The target is UPF0311 protein F2808_04255 from Actinomycetes bacterium.

Target sequence: MAEMPPTPALRYCFTIRAEVDGWMEVGKSGSGTLFFIPITGGQVRGDGFEGTVLHGGGDWATMRSGKDVLEVEARYQIQLNNGVVIDILNTGLTRYAKPGTLEIEYFMTRPHFRVAHPDYDWMTRAVFVGQADSKPDATEIHIFEVVNNA

Starting minibinder: GRPFTYRELVEAARRGDEDARDILFSMQLMFRAPIYKYLKAKYGDDADAELSRVLLNLTLGEPDAVIDEVMRRYPVEQATGEAFLRLQRRLA

The predicted pose of the binder on its target:
């Protein structure tokens, strides 16, 4: 059998603070309850990534029937101070410590970026993970590029 | 107008109504940010402590002026869907 390749490394890129408003319950289905979470603004901070979260996005989140996992699917844009707009589709999972409670034990995501500007094209040619932290009125997401460990 | 009060919802949940219990759980998710924003405007740096008290009251179904004000601003009946409609019909 071939040996497993080295474990990939993570490189920190930037942090998004996505401000949220009250959740809307869309409906209940066999997989759980679908919510919509409006994203109303926020800030981006990082080396070469200073900007804001644009209004108009949201998160189509599904609370599984067991009330122990929230599946997140956020779609929104950020605009950097230099005017560049980056489109984001960020999917992931929040796992609660105890079903039916709101204490989070795990919140990780897989952001996908679309951007036309040549200086940011590298973001469309890499895989990322997000480490998320839920605040009362915002989600903070720390974005890491998955890199080769050579 | 709303078809039932927060108190009626809590009383139904305490009697074991599964739709009422589901609605109360969903309200914790739906109203956390609106409650916090209201509390931040009113109490500033003390908002986190007040949030804990208000969310406890929401979970227990106790009267709370903050819950009433936030629910007035956000359409609970639209946010709770089928469970809301089933409960509304039973309480009518």

All structures and binding effects here are computed, not measured.

Round 1 tests A33Y+Y36V+A79R. Binder Ala33 rests on target Asp21 and Asp137, Tyr36 lies on target Pro136 and Asp137, and Ala79 grazes target Glu25. The set is predicted to impair binding severely. No reliable bound arrangement emerges, so contacts cannot explain the loss.

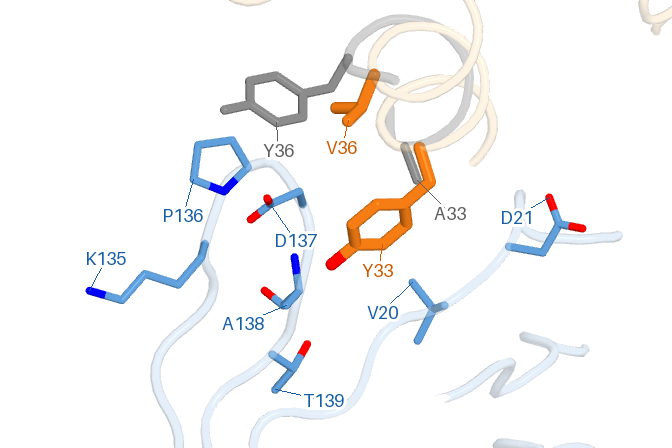
A33Y and Y36V near target Asp21, Pro136 and Asp137, with old side chains gray, new ones orange and target residues blue. Only one of the repeated predictions is pictured each time, with dashes for its possible hydrogen bonds; only those that persist from model to model count as bonds in the text.

Round 2 tries Q28E+L29R+Y74F. Binder Gln28 touches target Leu102, Leu29 sits against target Trp23, Phe35, Met63 and Leu102, and Tyr74 has no lasting contact. Variant versus incumbent, the best design so far, in predicted binding: advantage to the incumbent. Arg29 hydrogen-bonds to the target's Thr101 backbone but leaves Phe35, and binder Met30 loses its packing. This hydrophobic patch may suit a charge poorly.

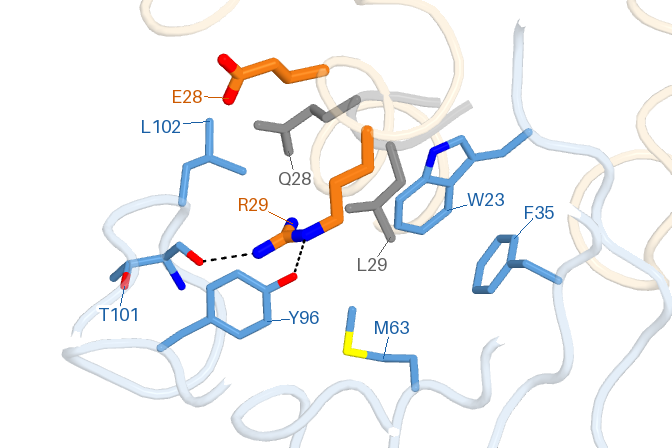
L29R and Q28E by target Trp23, Phe35, Met63 and Leu102.

Round 3 makes Q28R+A33V+P34S, where the old residues meet target Leu102, the Asp21/Asp137 pair and Gly22, respectively. Modeling suggests that the binder loses affinity. Arg28 reaches the target's Gly100 backbone, but Val33 leaves Asp137, Ser34 leaves Gly22, and binder Lys37 loses its hydrogen bond to target Val20. The helix may sit less snugly.

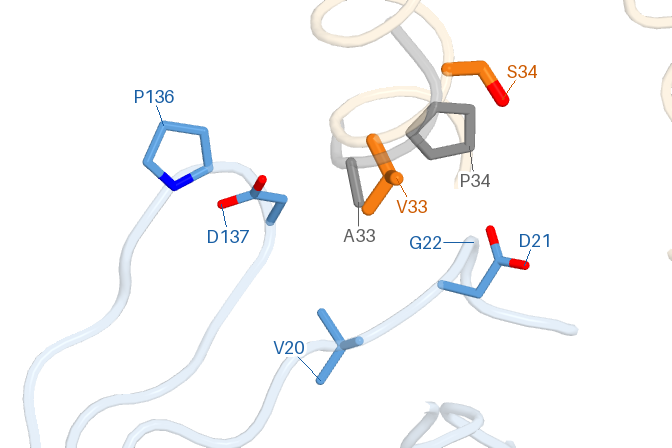
A33V and P34S beside target Asp21, Gly22 and Asp137.

Round 4 brings L29F+A33I+Q78K. Binder Leu29 occupies the hydrophobic patch, Ala33 meets both target aspartates, and Gln78 brushes target Glu25. The variant's predicted affinity comes out behind. Both larger hydrophobic residues find new partners, yet binder Met30 and Arg32 lose hydrogen bonds to target Trp23 and Ser134. Bulk at 33 may prop the helix away.

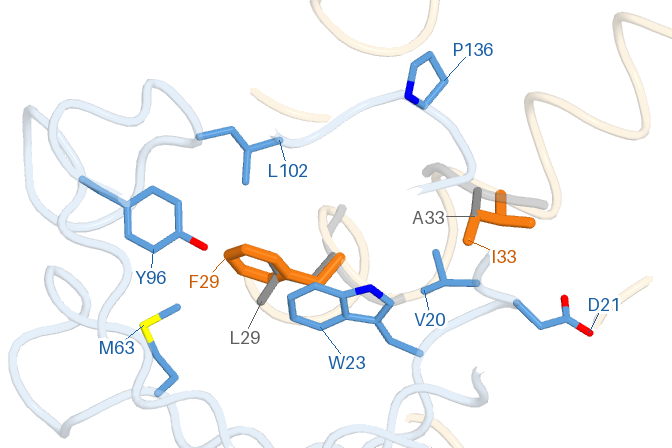
L29F and A33I among target Asp21, Trp23, Met63 and Leu102.

Round 5 tests S26N+L29Y+A79L. Binder Ser26 hydrogen-bonds to target Glu25 and touches Phe35, Leu29 lies in the patch, and Ala79 skims Glu25. Expected effect on affinity: beneficial, making this the incumbent. Tyr29 leaves target Phe35 but adds Tyr96 and Thr101, hydrogen-bonding to the latter's backbone, while Asn26 keeps only Phe35. The ring's wider reach plausibly helps, though it is not tested alone.

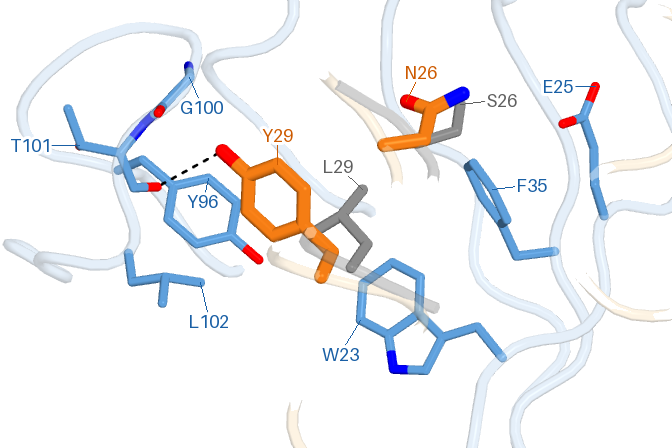
L29Y and S26N with target Trp23, Phe35, Tyr96 and Thr101.

Round 6 tries D22Q+R32L+P34T. Binder Asp22 forms a salt bridge with target Lys67, Arg32 hydrogen-bonds to target Ser134 and the Lys135 backbone, and Pro34 touches target Gly22. The combination is expected to weaken binding greatly. The complex cannot be modeled with confidence, though leucine necessarily lacks arginine's side-chain hydrogen bonding.

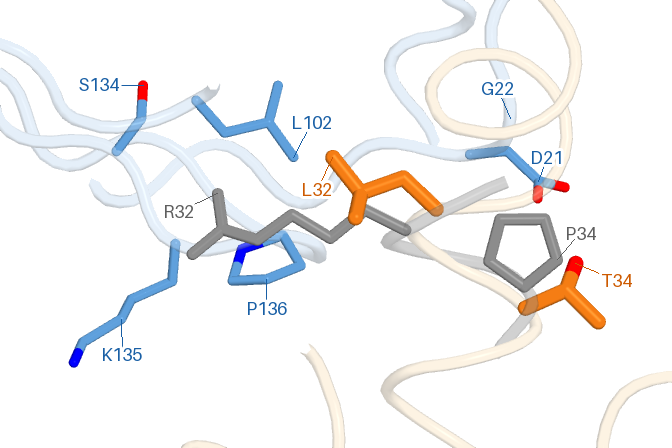
R32L and P34T near target Gly22, Ser134 and Lys135.

Round 7 makes Y29S+A33L+L55Q. Binder Tyr29 spans the patch, Ala33 meets target Val20, Asp21 and Asp137, and Leu55 grazes target Leu102. Against the incumbent in predicted binding: a large advantage to the incumbent. Ser29 retains only target Trp23, Leu33 loses Val20, and binder Met30 loses its backbone hydrogen bond. Serine seems too small to cover the patch.

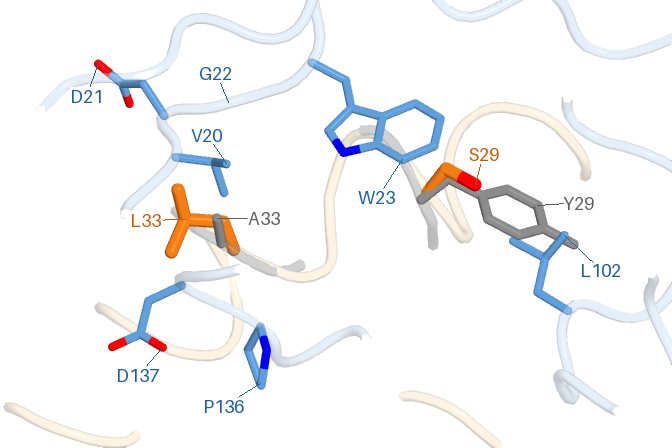
Y29S and A33L by target Val20, Trp23 and Leu102.

Round 8 brings F25Y+R32E+K37V. Binder Phe25 lies on target Lys67, Pro99 and Gly100, Arg32 bonds to target Ser134 and Lys135, and Lys37 binds the target's Val20 backbone and Asp21 carboxylate. Modeling suggests a steep loss of affinity. Tyr25 keeps most of its packing, but the hydrogen bonds and salt bridge at 32 and 37 vanish. Removing two positive charges beside acidic target loops is the likelier cause.

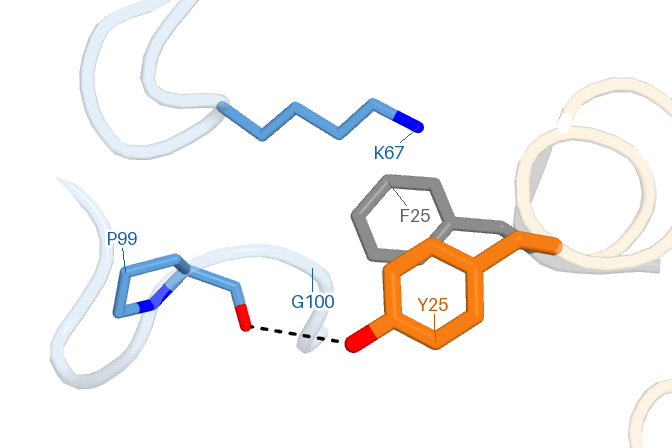
F25Y against target Lys67, Pro99 and Gly100.

Round 9 tests M30Q+R32M+A33M. Binder Met30 covers target Trp23, Glu25 and Phe35, Arg32 holds target Ser134 and Lys135, and Ala33 sits by the aspartates. The variant's computed affinity comes out far behind. Gln30 adds a hydrogen bond to the target's Trp23 backbone, but Met32 only packs, and binder Lys37 lets go of target Val20. Packing alone apparently cannot replace arginine's polar grip.

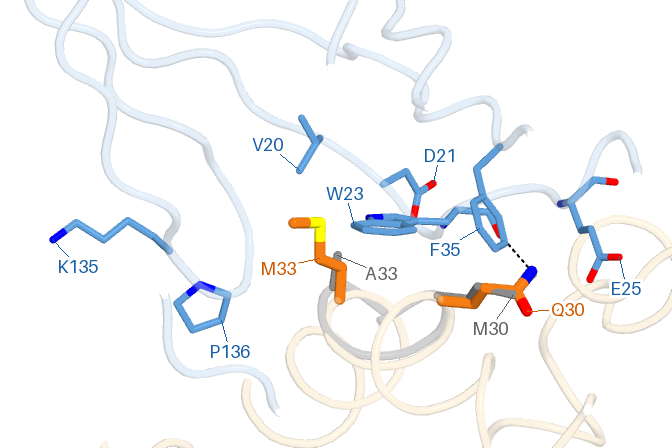
M30Q and A33M near target Val20, Asp21, Trp23 and Phe35.

Round 10 tries D22Q+N26Y+G81Y. Binder Asp22 pairs with target Lys67 but sits near like-charged Glu25, Asn26 touches target Phe35, and Gly81 skims Glu25. Effect on affinity: none expected, so the incumbent stays. Tyr26 keeps target Phe35, Tyr81 leans on Glu25, and Gln22 sheds both attraction and repulsion, which may cancel. D22Q thus looks an unlikely culprit in round 6.

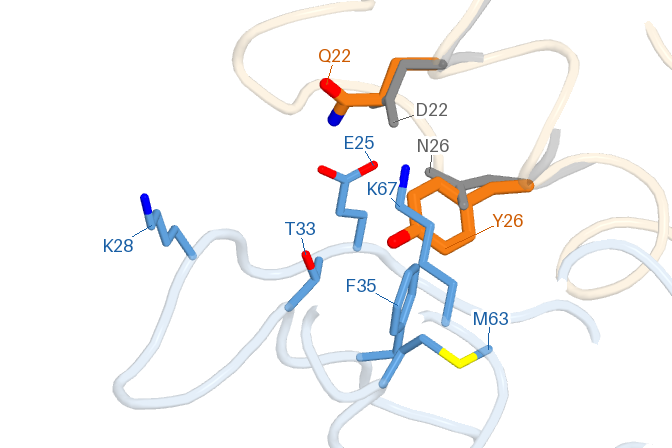
N26Y and D22Q beside target Glu25, Phe35 and Lys67.

Round 11 makes N26K+Y29F+L58I. Binder Asn26 rests on target Phe35, Tyr29 reaches across to target Thr101, and Leu58 has no stable contact. The set is predicted to improve binding and is carried forward. Lys26 forms a salt bridge with target Glu25. Phe29 gives up target Tyr96 and Thr101, but regains Phe35 and makes a backbone hydrogen bond to Trp23. Charge pairing and ring fit may both help, which casts suspicion on Ile33 in round 4.

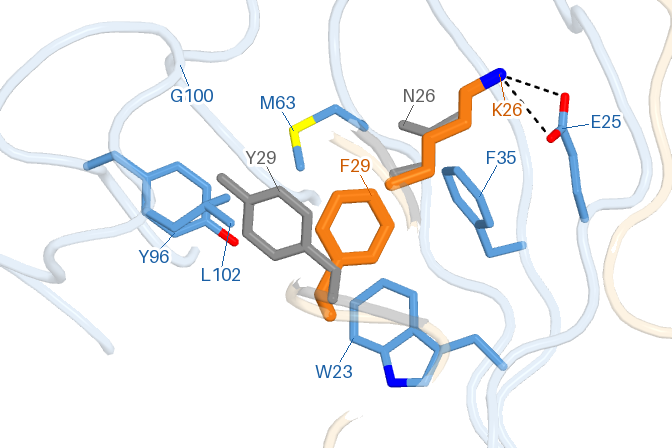
Y29F and N26K with target Trp23, Glu25, Phe35 and Met63.

Round 12 brings T5N+F29L+P63F. Of the three, only Phe29 steadily touches the target, at Trp23, Phe35, Met63 and Leu102. Versus the incumbent in modeled binding: advantage to the incumbent. Leu29 loses target Phe35 and Met63, while the other two positions stay off the interface. This points to a benefit from the ring, although effects on the fold cannot be excluded.

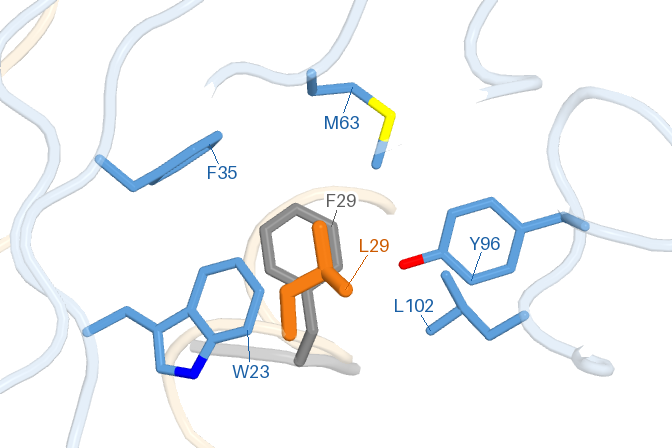
F29L among target Trp23, Phe35, Met63 and Leu102.

Round 13 tests F29L+M30A+Y36F. Binder Phe29 fills the patch, Met30 covers target Trp23, Met24, Glu25 and Phe35, and Tyr36 lies on target Pro136 and Asp137. Modeling suggests that affinity falls. Phe36 keeps its partners, but Leu29 again loses target Phe35 and Met63, and Ala30 retains only Trp23. Reduced hydrophobic burial is the likely cost.

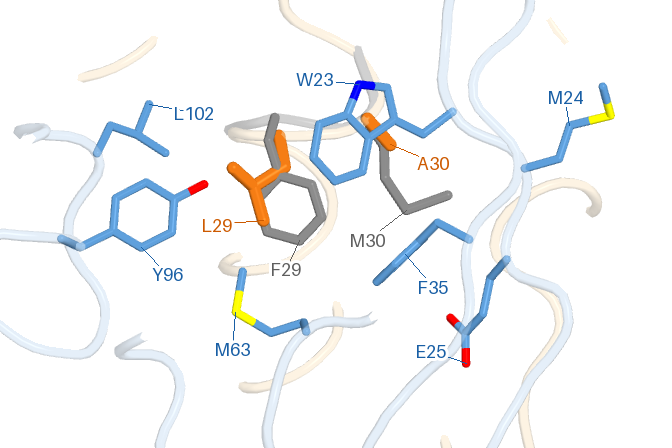
F29L and M30A by target Trp23, Met24, Phe35 and Met63.

Round 14 tries T59R+E82D+L85R, at binder positions without lasting target contact. The variant's predicted affinity comes out ahead, and it becomes the incumbent. The new residues also stay off the target, so contacts do not explain the gain.

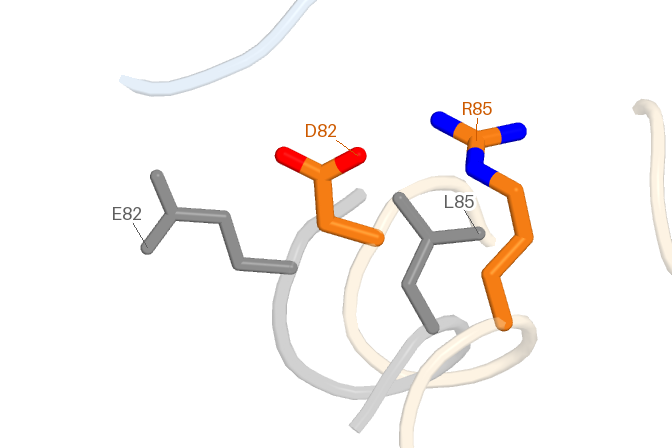
E82D and L85R, with no target residue close enough to draw.

Round 15 makes Q28S+Y36V+L79T. Binder Gln28 touches target Leu102, Tyr36 covers target Pro136 and Asp137, and Leu79 rests on target Met24. Expected effect on affinity: strongly detrimental. Val36 keeps both partners, but Ser28 and Thr79 barely reach the target. Binder Lys40 gains a salt bridge to target Asp137, while Phe29 and Lys37 lose hydrogen bonds. The shorter side chains may let the helix shift.

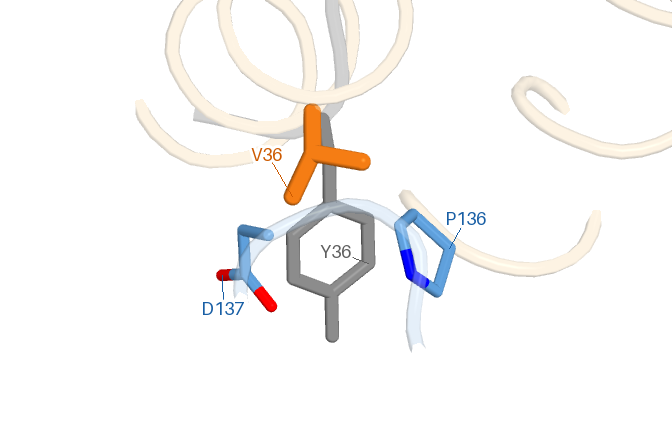
Y36V against target Pro136 and Asp137.

Round 16 brings F25P+Y36W+L79I. Binder Phe25 packs against target Lys67, Gly100 and Leu102, Tyr36 against target Pro136 and Asp137, and Leu79 against target Met24. The set is predicted to impair binding. Trp36 keeps its contacts and Ile79 moves to target Trp23, but Pro25 loses touch with the target. Proline removes the ring and may also distort the helix.

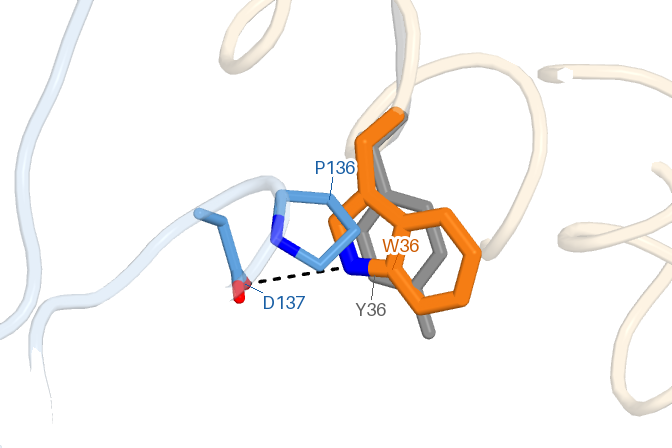
Y36W beside target Pro136 and Asp137.

Round 17 tests Q28S+Y74W+L79D. Binder Gln28 meets target Leu102, Tyr74 now hydrogen-bonds to target Asp21, and Leu79 touches target Met24. Variant versus incumbent in predicted binding: advantage to the incumbent. Ser28 scarcely reaches its partner, Trp74 loses the hydrogen bond, and Asp79 trades packing for a glancing approach to acidic target Glu25. Each could contribute.

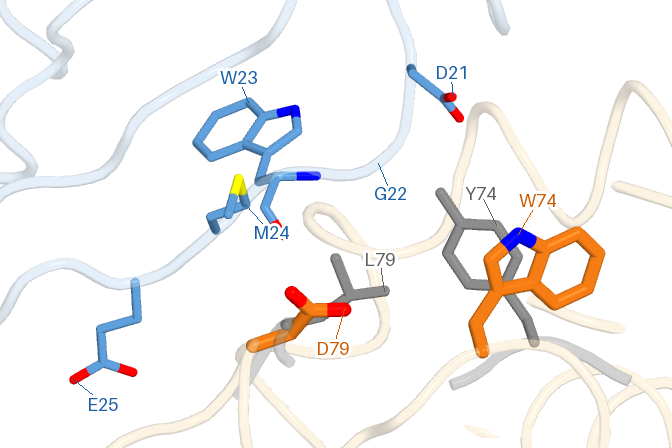
L79D and Y74W near target Asp21, Met24 and Glu25.

The best design is the round 14 variant, predicted to bind far better than the start. It carries S26K+L29F+L58I+T59R+A79L+E82D+L85R.

Final sequence: GRPFTYRELVEAARRGDEDARDILFKMQFMFRAPIYKYLKAKYGDDADAELSRVLLNIRLGEPDAVIDEVMRRYPVEQLTGDAFRRLQRRLA

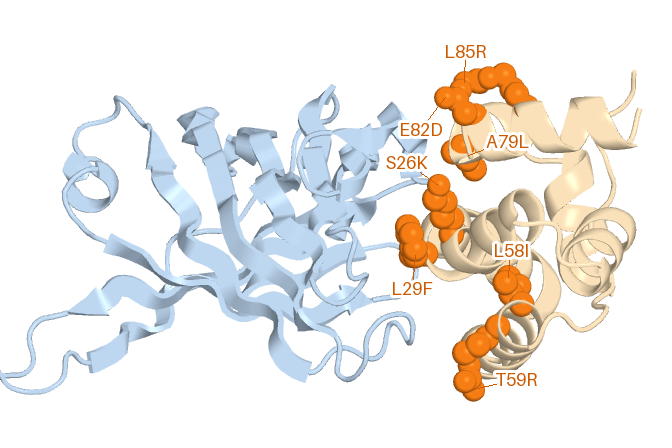
The final complex, target pale blue and binder pale orange, with side chains that differ from the start as orange spheres.

The predictions favor an interface carried by the binder's second helix, though mutations always come in threes, so individual roles are inferred. Its hydrophobic center calls for an aromatic ring at binder position 29, against target Trp23, Phe35, Met63 and Leu102, flanked by Phe25, Gln28 and Met30, whose backbone bonds to that of Trp23. Around it, the favored binder residues are positive: Lys26 for target Glu25, Arg32 for target Ser134, and Lys37 for target Asp21 and Val20. Binder Ala33 and Pro34 fit close to the target's Asp21–Gly22 loop, Tyr36 covers target Pro136, and Tyr74 and Leu79 add edge contacts to target Asp21 and Met24.

The predictions argue against a small or charged residue at 29, anything larger than alanine at 33, replacing Arg32 or Lys37, proline at 25, and shortening the side chains at 28, 30 or 36.